Changes to a minibinder against proteasome subunit beta from Dolichocephalovirinae

Target sequence: MTTIVFKDGLVVADRLITERGARLGYKTKIVKKGGAIATGAGSSIVCRQFTDWFLGGMKGAPPAMKTDPHPNAPSSECVIYFAKDRFVTFDAAGVSEIYADHHTLGSGAPFARGALAAGADPIRAVEIAIQFDLYSGGEIDVLSLN

Starting binder: QSPRELLEDAVMYLPLAYYLALKANPGSPALRRVWELFNSEDDDVGDKEPEEAESIYDEASELFRLVLTGRAPSPEATASQLLSLWRRAKQ

Predicted structure:
């Protein structure tokens, strides 16, 4: 599971990988190419395929965000942040361009959103989310659009 | 944002626009030719003056938005514009 926070041109992420409630390890979840930053939440396999696709020059189709059409089947959400006020989301419903200067993603997103609303900067918001979300943790990675 | 970073972002918008355009028009020979080009070339960018880099970026992102919102030109015109922007970004 995952906590990602975008604000003030920064993308901040935890590193924890879990499977069926077990800690599996740690990994970088945010990647940069050119002036853009990509990440995802949901399936670790889909998120890795997405960031690999992004870093490889986006050749061919991106990975499917949901492969099982069953309503209860899991899905992923992936994002490319292009500018401080603009990002492109990939989810089961398709591709959307969003104009906003902040965003939270993953299982820890509600905790991080609350922290941002209380005045936390994006790094502190991820630190707070790690304190409360059982599925977020590890060291914190930071990338800047600048 | 540096001219190089603008061009690198432009060449990311072009494959996105292509993906969406081909998904909407899967039988288009023109779009398939551009897909073959994108898959066969690296995405290294050329050197551009700041104004030209910004122009390429603005045109690429706008084409993406037109495709995304269903307001793109014909598949043939879209393919031509994708190819033109790609070549400009890499020269």
């Amino acid at each position: 599971m995952t906590t990602i926070v975008f604000k003030d041109g920064l993308v901040v992420a935890d590193r924890l990988i879990t499977e069926r409630g077990a800690r599996l390890g740690y990994k970088t979840k945010i990647v940069k190419k050119g002036g853009a930053i990509a990440t995802g939440a949901g399936s670790s396999i889909v998120c890795r395929q997405f960031t690999d696709w992004f870093l490889g020059g986006m050749k061919g189709a991106p990975p499917a965000m949901k492969t099982d059409p069953h309503p209860n089947a899991p899905s992923s959400e992936c994002v490319i942040y292009f500018a401080k006020d603009r990002f492109v989301t990939f989810d089961a419903a398709g591709v959307s361009e969003i104009y906003a200067d902040h965003h939270t993603l993953g299982s820890g997103a509600p905790f991080a959103r609350g922290a941002l609303a209380a005045g936390a900067d994006p790094i502190r918001a991820v630190e707070i989310a790690i304190q409360f979300d059982l599925y977020s943790g590890g060291e914190i990675d930071v990338l800047s659009l600048n | 944002q540096s001219p190089r970073e603008l061009l690198e972002d432009a060449v990311m918008y072009l494959p996105l626009a292509y993906y969406l355009a081909l998904k909407a028009n899967p039988g288009s020979p023109a779009l398939r030719r551009v897909w073959e080009l994108f898959n066969s070339e690296d995405d290294d960018v050329g050197d551009k003056e700041p104004e030209e880099a910004e122009s390429i970026y603005d045109e690429a992102s706008e084409l993406f938005r037109l495709v995304l919102t269903g307001r793109a030109p014909s598949p043939e015109a879209t393919a031509s514009q994708l190819l033109s922007l790609w070549r400009r970004a890499k020269q």

All structures and binding effects here came from computation, and none was measured.

1. The first mutant was F64→M + R65→I, in the binder's third helix. F64 had rested against the target's V88 and E97, and R65 had hydrogen-bonded to the target's Y99. In the prediction, this looked like a far worse binder than the starting design, which remained the incumbent. No reliable bound arrangement emerged, so there were no new contacts to read. An aromatic ring and a polar contact were removed together, and this mutant could not separate their effects.

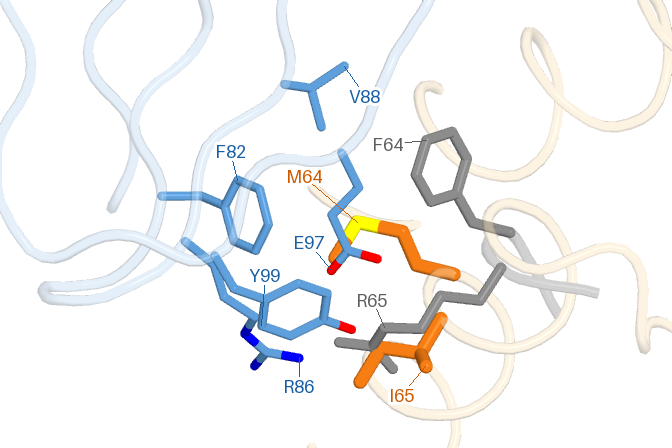
R65→I and F64→M near target F82, R86, V88, E97 and Y99, with old side chains gray, new ones orange and target residues blue. Only one of the repeated predictions is pictured each time, with dashes for its possible hydrogen bonds; the text goes by what most predictions agree on, which may be fewer bonds.

2. E5→D + Y19→W altered the binder's first helix. E5 had only grazed target G34 and G35, while Y19 had lain against target A61 and P62. The computed verdict was beneficial, and this mutant became the incumbent. The shorter D5 settled against G35, and W19 kept both of tyrosine's partners while also reaching target V95. The larger ring plausibly covered more nonpolar surface, though either change could have supplied the gain.

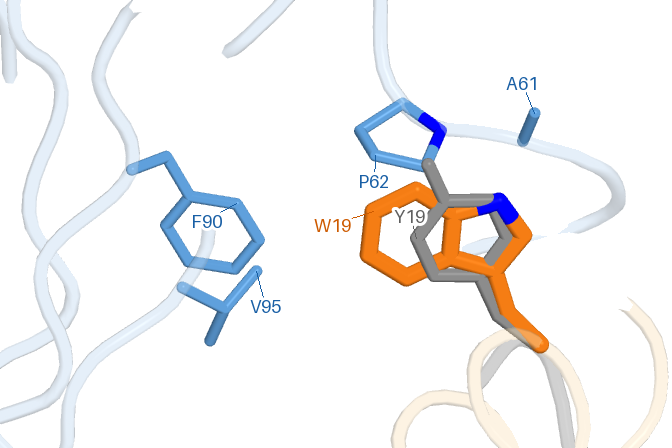
Y19→W with target A61, P62, F90 and V95.

3. D9→G removed a first-helix side chain that had hydrogen-bonded to the backbone of target G35 and pressed against G35 and F82. With this change, the binder was predicted to rank above the incumbent, and it was carried forward. G9 only brushed target G34 and F82. Burying a carboxylate beside an aromatic ring may have cost more than its hydrogen bond repaid, or glycine may simply have left the helix more room.

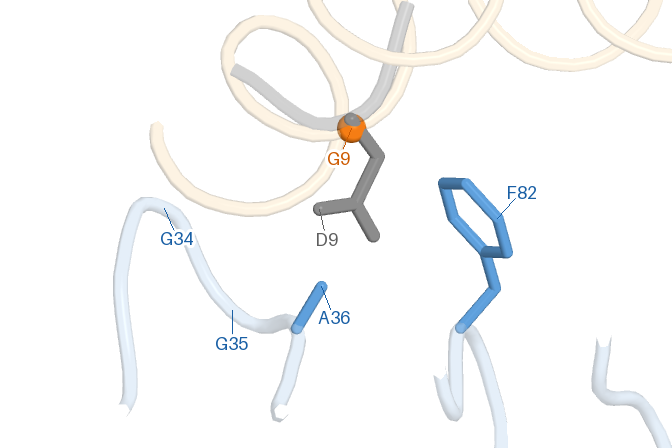
D9→G with target G34, G35, A36 and F82.

4. R65→H came next. In the incumbent, R65 formed a salt bridge with target E97 and a hydrogen bond with Y99, but also sat near the positive charge of target R86. The mutant's predicted affinity seemed about the same, so the incumbent stayed. H65 made a hydrogen bond to E97. Relief from the charge repulsion may have offset the loss of arginine's attractive contacts.

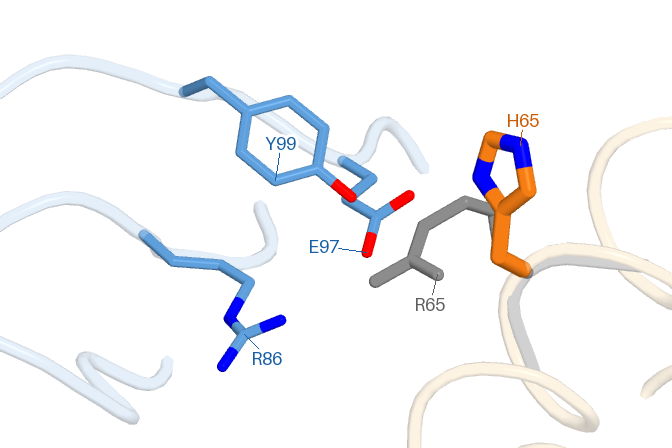
R65→H with target R86, E97 and Y99.

5. Y57→W enlarged a third-helix residue that was in only faint contact with target F82, A83 and R86. The change did not appreciably alter the modelled affinity and was not kept. W57 still just skimmed F82 and R86. Elsewhere, binder R65 lost its contacts, while binder L20, F38 and S61 picked up target V95, K59 and R86, respectively. The extra ring area apparently found little to cover.

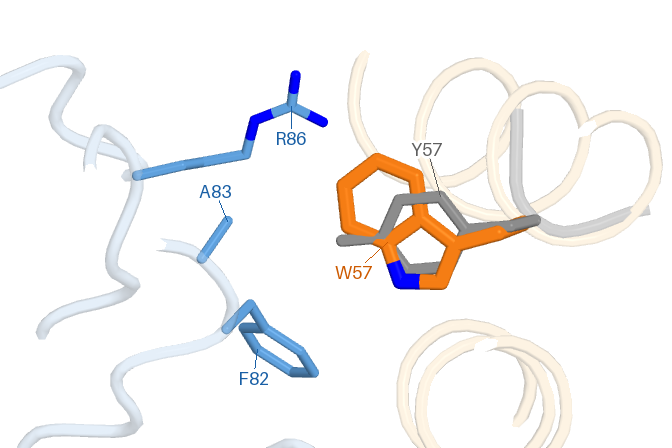
Y57→W with target F82, A83 and R86.

6. Y13→W + D43→H combined a first-helix change with a loop change. Y13 had packed against target F82 and hydrogen-bonded to R86, and D43 had formed a salt bridge with target K33. This binder was predicted to underperform the incumbent badly and was dropped. W13 lay against F82 and R86 without the hydrogen bond, while H43 turned to target G57 and K59. Binder M12 lost contact with F82, and binder R65 lost its salt bridge. The bulkier ring may have disturbed its neighbors, but histidine could have shared the blame.

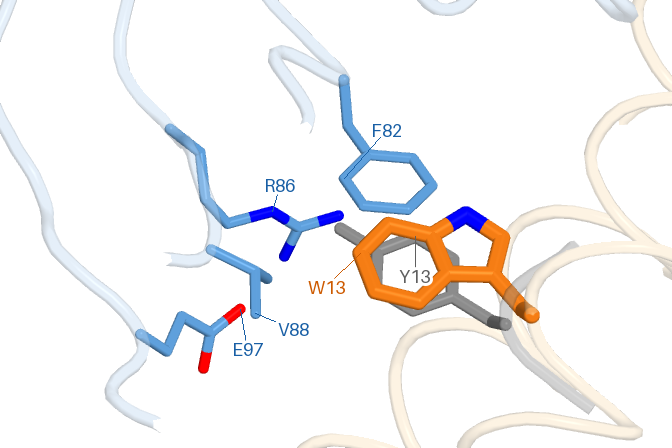
Y13→W with target F82, R86, V88 and E97.

7. F64→R put a charged side chain in place of the binder's ring against target V88 and E97. It looked like a far worse binder in the prediction, and the incumbent stood. As with the first mutant, no trustworthy complex was obtained. Arginine might in principle pair with E97, but it is a poor cover for valine and would bring another positive charge near target R86. This single change suggested that the phenyl ring mattered in its own right.

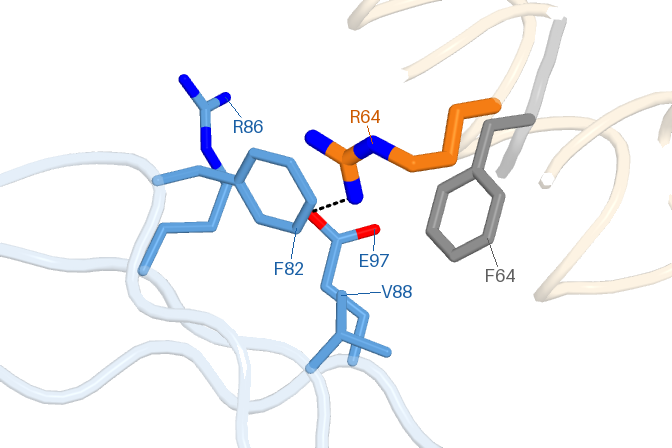
F64→R with target F82, R86, V88 and E97.

8. Y13→A + N39→G trimmed two binder side chains. Y13 had engaged target F82 and R86, and N39, in the second helix, had hydrogen-bonded to the backbone of target G60. The computed verdict was strongly detrimental, so neither was kept. A13 scarcely reached target M58, and G39 had no lasting partner. Binder M12 also lost F82, and binder L16 lost W53 and M58. Removing the tyrosine probably loosened this nonpolar cluster, although glycine could also have destabilized the second helix.

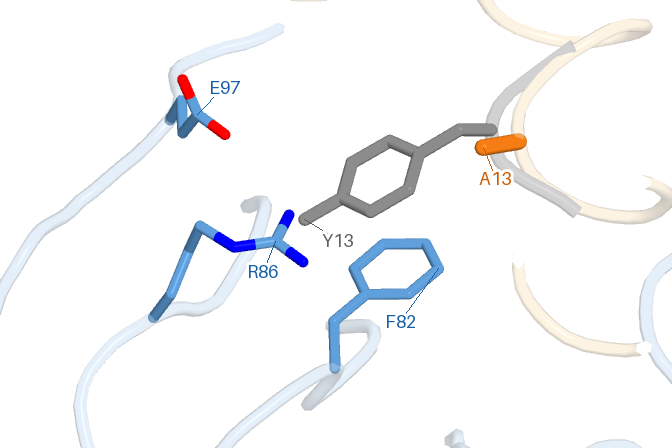
Y13→A with target F82, R86 and E97.

9. N39→D + R65→V replaced the binder's hydrogen-bond partner for target G60 and the arginine that reached target E97 and Y99. With these changes, the binder was expected to rank below the incumbent, which stayed. D39 bonded through its backbone to target K59, and V65 made only glancing contact with E97 and Y99. Unlike histidine, valine offers E97 no polar group, and it is less suited to a helix. Either could explain the decline, but N39→D was not tested separately.

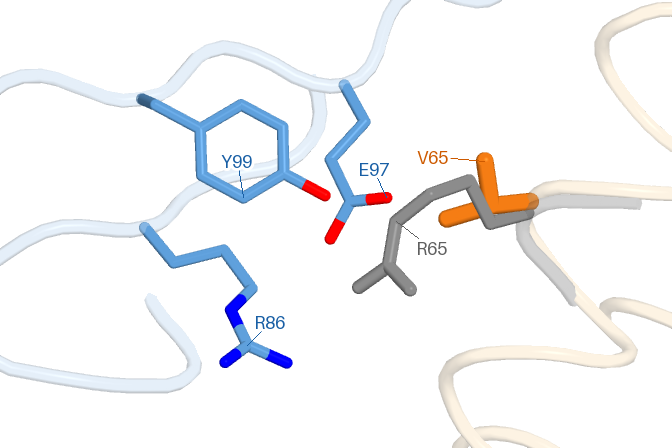
R65→V with target R86, E97 and Y99.

10. V11→I + D43→N changed a first-helix residue with no consistent target contact and the loop aspartate paired with target K33. Predicted affinity seemed unchanged, and the incumbent was retained. I11 likewise stayed clear of the target. N43 gave up the salt bridge but hydrogen-bonded to target K59 and the backbone of G57, and binder F38 gained a backbone bond to K59. One set of polar contacts apparently substituted for another.

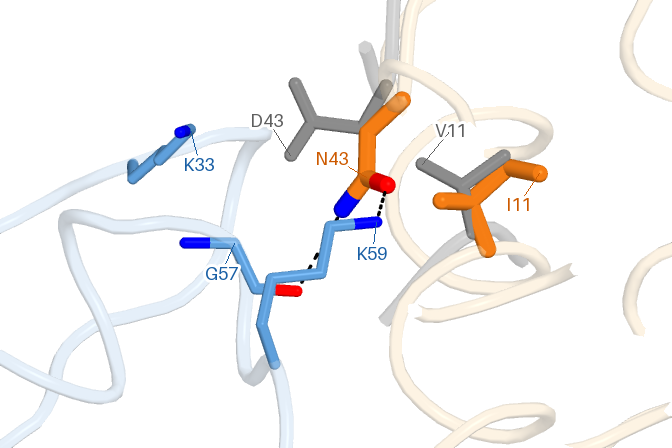
D43→N and V11→I with target K33, G57 and K59.

11. N39→Q + S61→Y lengthened the binder residue bonded to target G60 and enlarged a third-helix serine that grazed target R86. Together they left the modelled affinity about where it was, and neither was adopted. Q39 only brushed K59 and G60, whereas Y61 packed against R86 and E97 and hydrogen-bonded to E97 and Y99. Binder L20 gained target V95, but binder M12 lost F82 and L16 lost W53 and M58. Gains around the third helix may have been canceled by these losses.

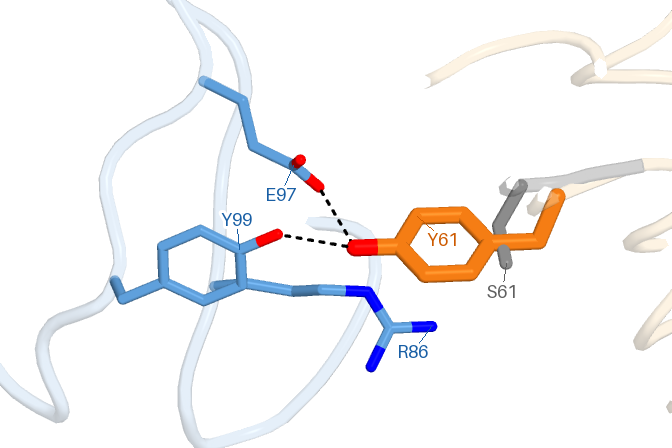
S61→Y with target R86, E97 and Y99.

12. Y13→R, on its own, replaced the binder tyrosine that contacted target F82 and R86. This binder was predicted to fall far short of the incumbent and was discarded. R13 still lay against F82, but placed a positive charge beside R86. Binder L16 lost W53 and F82, and binder R65 lost its salt bridge to E97. Repulsion was a likely contributor here. Since tryptophan and alanine had also appeared in much poorer mutants, the site seemed to favor tyrosine's particular size and polarity.

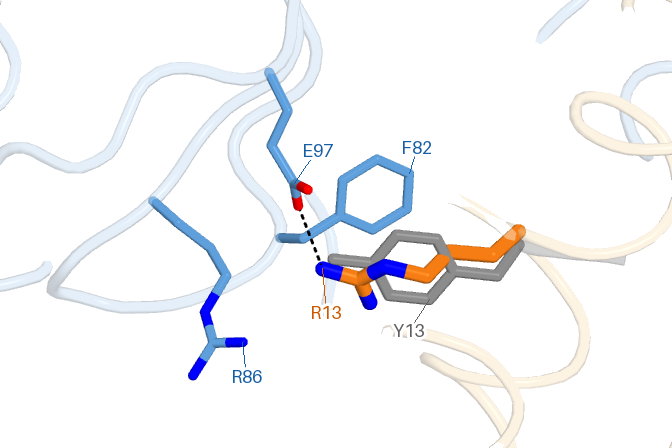
Y13→R with target F82, R86 and E97.

13. P15→M changed a proline within the binder's first helix that had barely reached target G57 and M58. The mutant looked like a better binder in the prediction and became the incumbent. M15 packed against target M58 and K59. Toward the binder's N-terminus, Q1 and E8 gained hydrogen bonds to the backbones of target G35 and G34, respectively, and D5 rested on G35. Methionine probably filled space that proline could not reach, and restoring a backbone NH may have helped seat the helix.

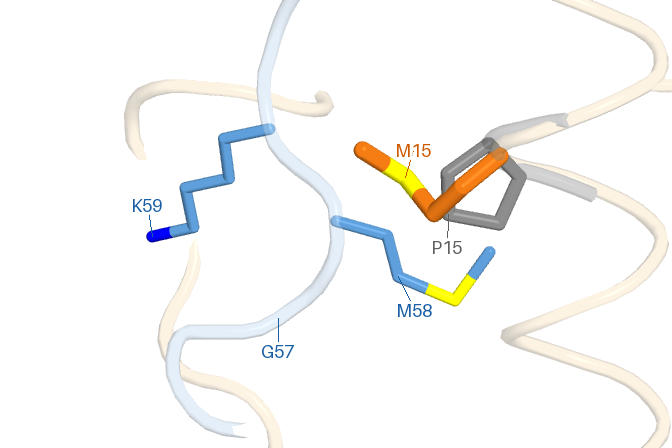
P15→M with target G57, M58 and K59.

14. F38→M + S80→A altered the binder's second and fourth helices. F38 had lightly touched target K59, and S80 had no regular contact. The computed verdict was inconsequential, leaving the incumbent in place. Neither new side chain engaged the target consistently, so there was presumably little to gain or lose.

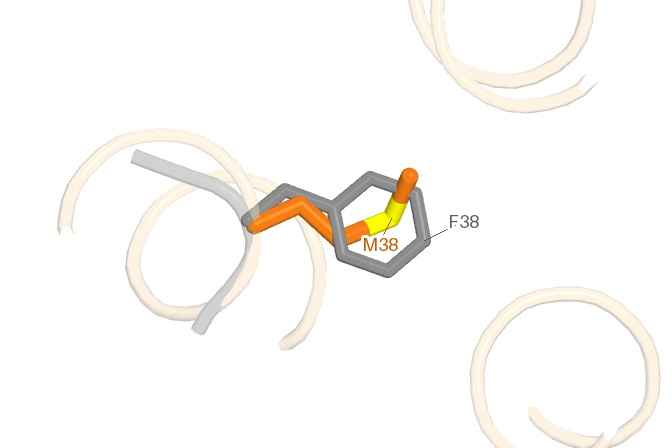
F38→M, with no target residue near enough to be drawn.

15. D42→G + D43→N changed adjacent binder loop residues. D42 had no stable partner, while D43 leaned on target K33 and formed a salt bridge with it. With both changes, the binder was expected to rank alongside the incumbent, which was kept. G42 grazed target K59, N43 again bonded to G57 and K59, and binder F38 regained its backbone bond to K59. The repeat supported the idea that the salt bridge was replaceable.

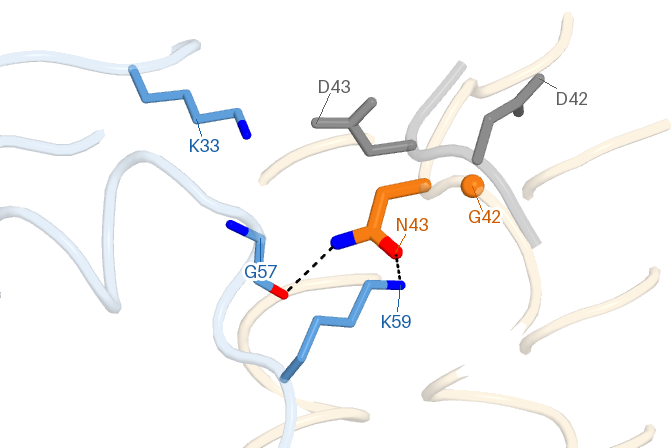
D43→N and D42→G with target K33, G57 and K59.

16. E8→D + L16→V shortened two first-helix side chains. E8 had rested on target G34 and hydrogen-bonded to its backbone, and L16 had nestled among target W53, M58, F82 and F90. Predicted affinity was lower, so the incumbent stayed. D8 still touched G34 but lost the hydrogen bond, and V16 retained only F90. Valine was probably too short to fill this hydrophobic pocket, though the lost bond could also have counted.

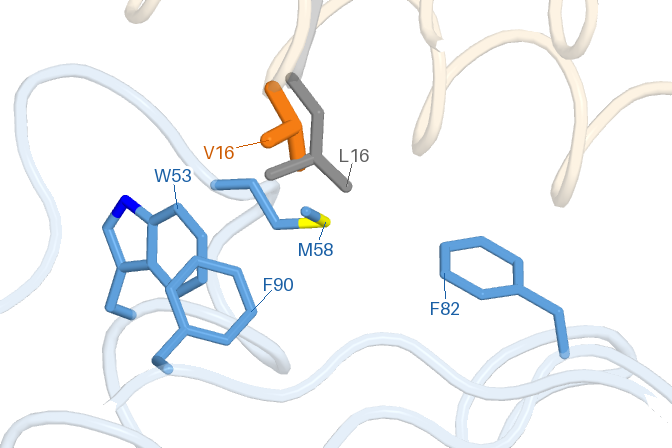
L16→V with target W53, M58, F82 and F90.

17. S80→A was then tried alone, at the fourth-helix position that had no regular target contact. The change made no real difference to modelled affinity and was not carried forward. A80 also stayed off the interface, consistent with the earlier paired result.

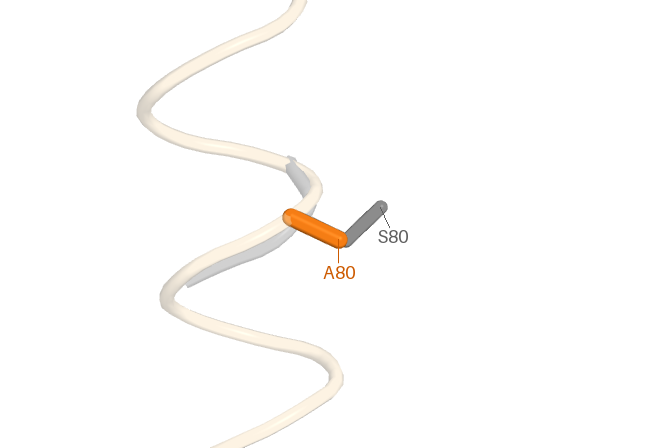
S80→A, with no target residue in drawing range.

18. S40→R + S74→P replaced two binder serines, one in the second helix and one in a loop, neither in sustained contact with the target. This binder was predicted to match the incumbent, which remained. Neither R40 nor P74 found a partner, so the added charge and loop rigidity apparently mattered little.

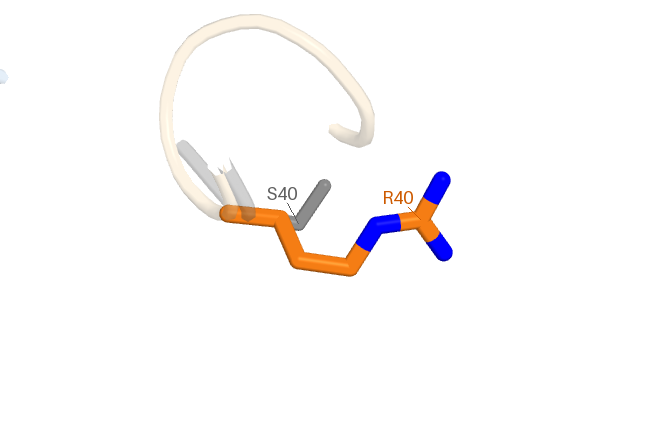
S40→R, with no target residue close enough to show.

19. F38→M alone replaced the binder ring that skimmed target K59. In the prediction it looked neither better nor worse than the incumbent, and it was not kept. M38 made no persistent contact, suggesting that the ring's light touch had contributed little.

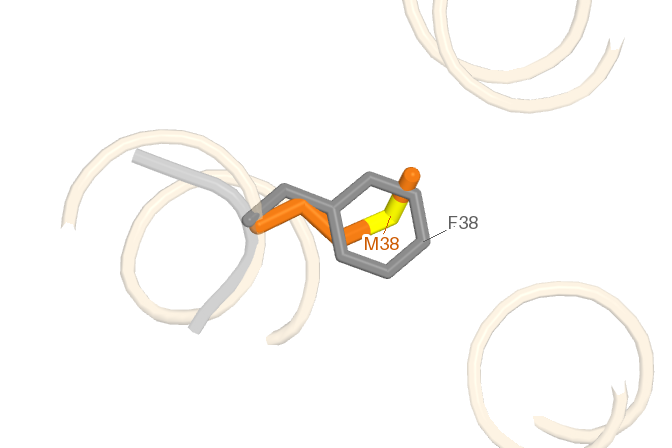
F38→M, without any target residue near enough to appear.

The best design overall was mutant 13, carrying E5→D + D9→G + P15→M + Y19→W. It was predicted to bind far better than the starting design, with a confidently modelled interface.

Final binder: QSPRDLLEGAVMYLMLAYWLALKANPGSPALRRVWELFNSEDDDVGDKEPEEAESIYDEASELFRLVLTGRAPSPEATASQLLSLWRRAKQ

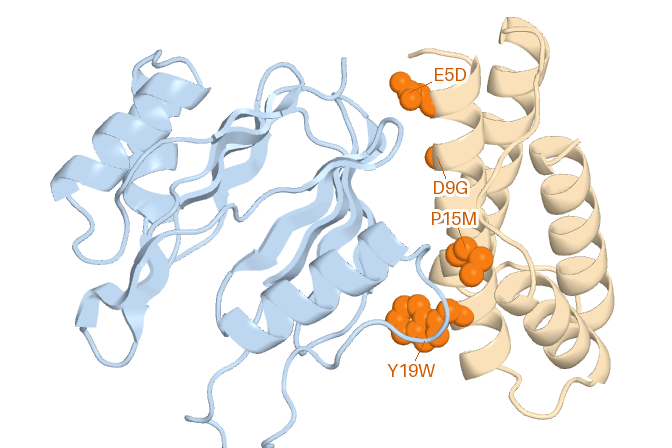
The whole final complex, with the target pale blue, the binder pale orange and side chains that differ from the start as orange spheres.

For this target, the predictions favored a first helix with a well-filled nonpolar face. Binder M12 and L16 covered the patch around target W53, F54, M58, F82 and F90, with methionine at 15 extending it to K59 and tyrosine at 13 against F82. Tryptophan at 19, which arrived together with D5, spanned target A61, P62 and V95. Near the target's G34–G35 loop, glycine was preferred to aspartate at binder position 9.

On the third helix, the predictions favored keeping phenylalanine at 64 over target V88, with L68 beside V95 and a polar residue, arginine or histidine, at 65 facing E97. Binder position 43 accepted aspartate or asparagine, and the changes tried at 11, 38, 40, 42, 57, 74 and 80 offered no predicted gain. The clearest things to avoid were arginine at 13 or 64 and, more tentatively because they came in pairs, resizing Y13, shortening L16 or placing a branched nonpolar residue at 65.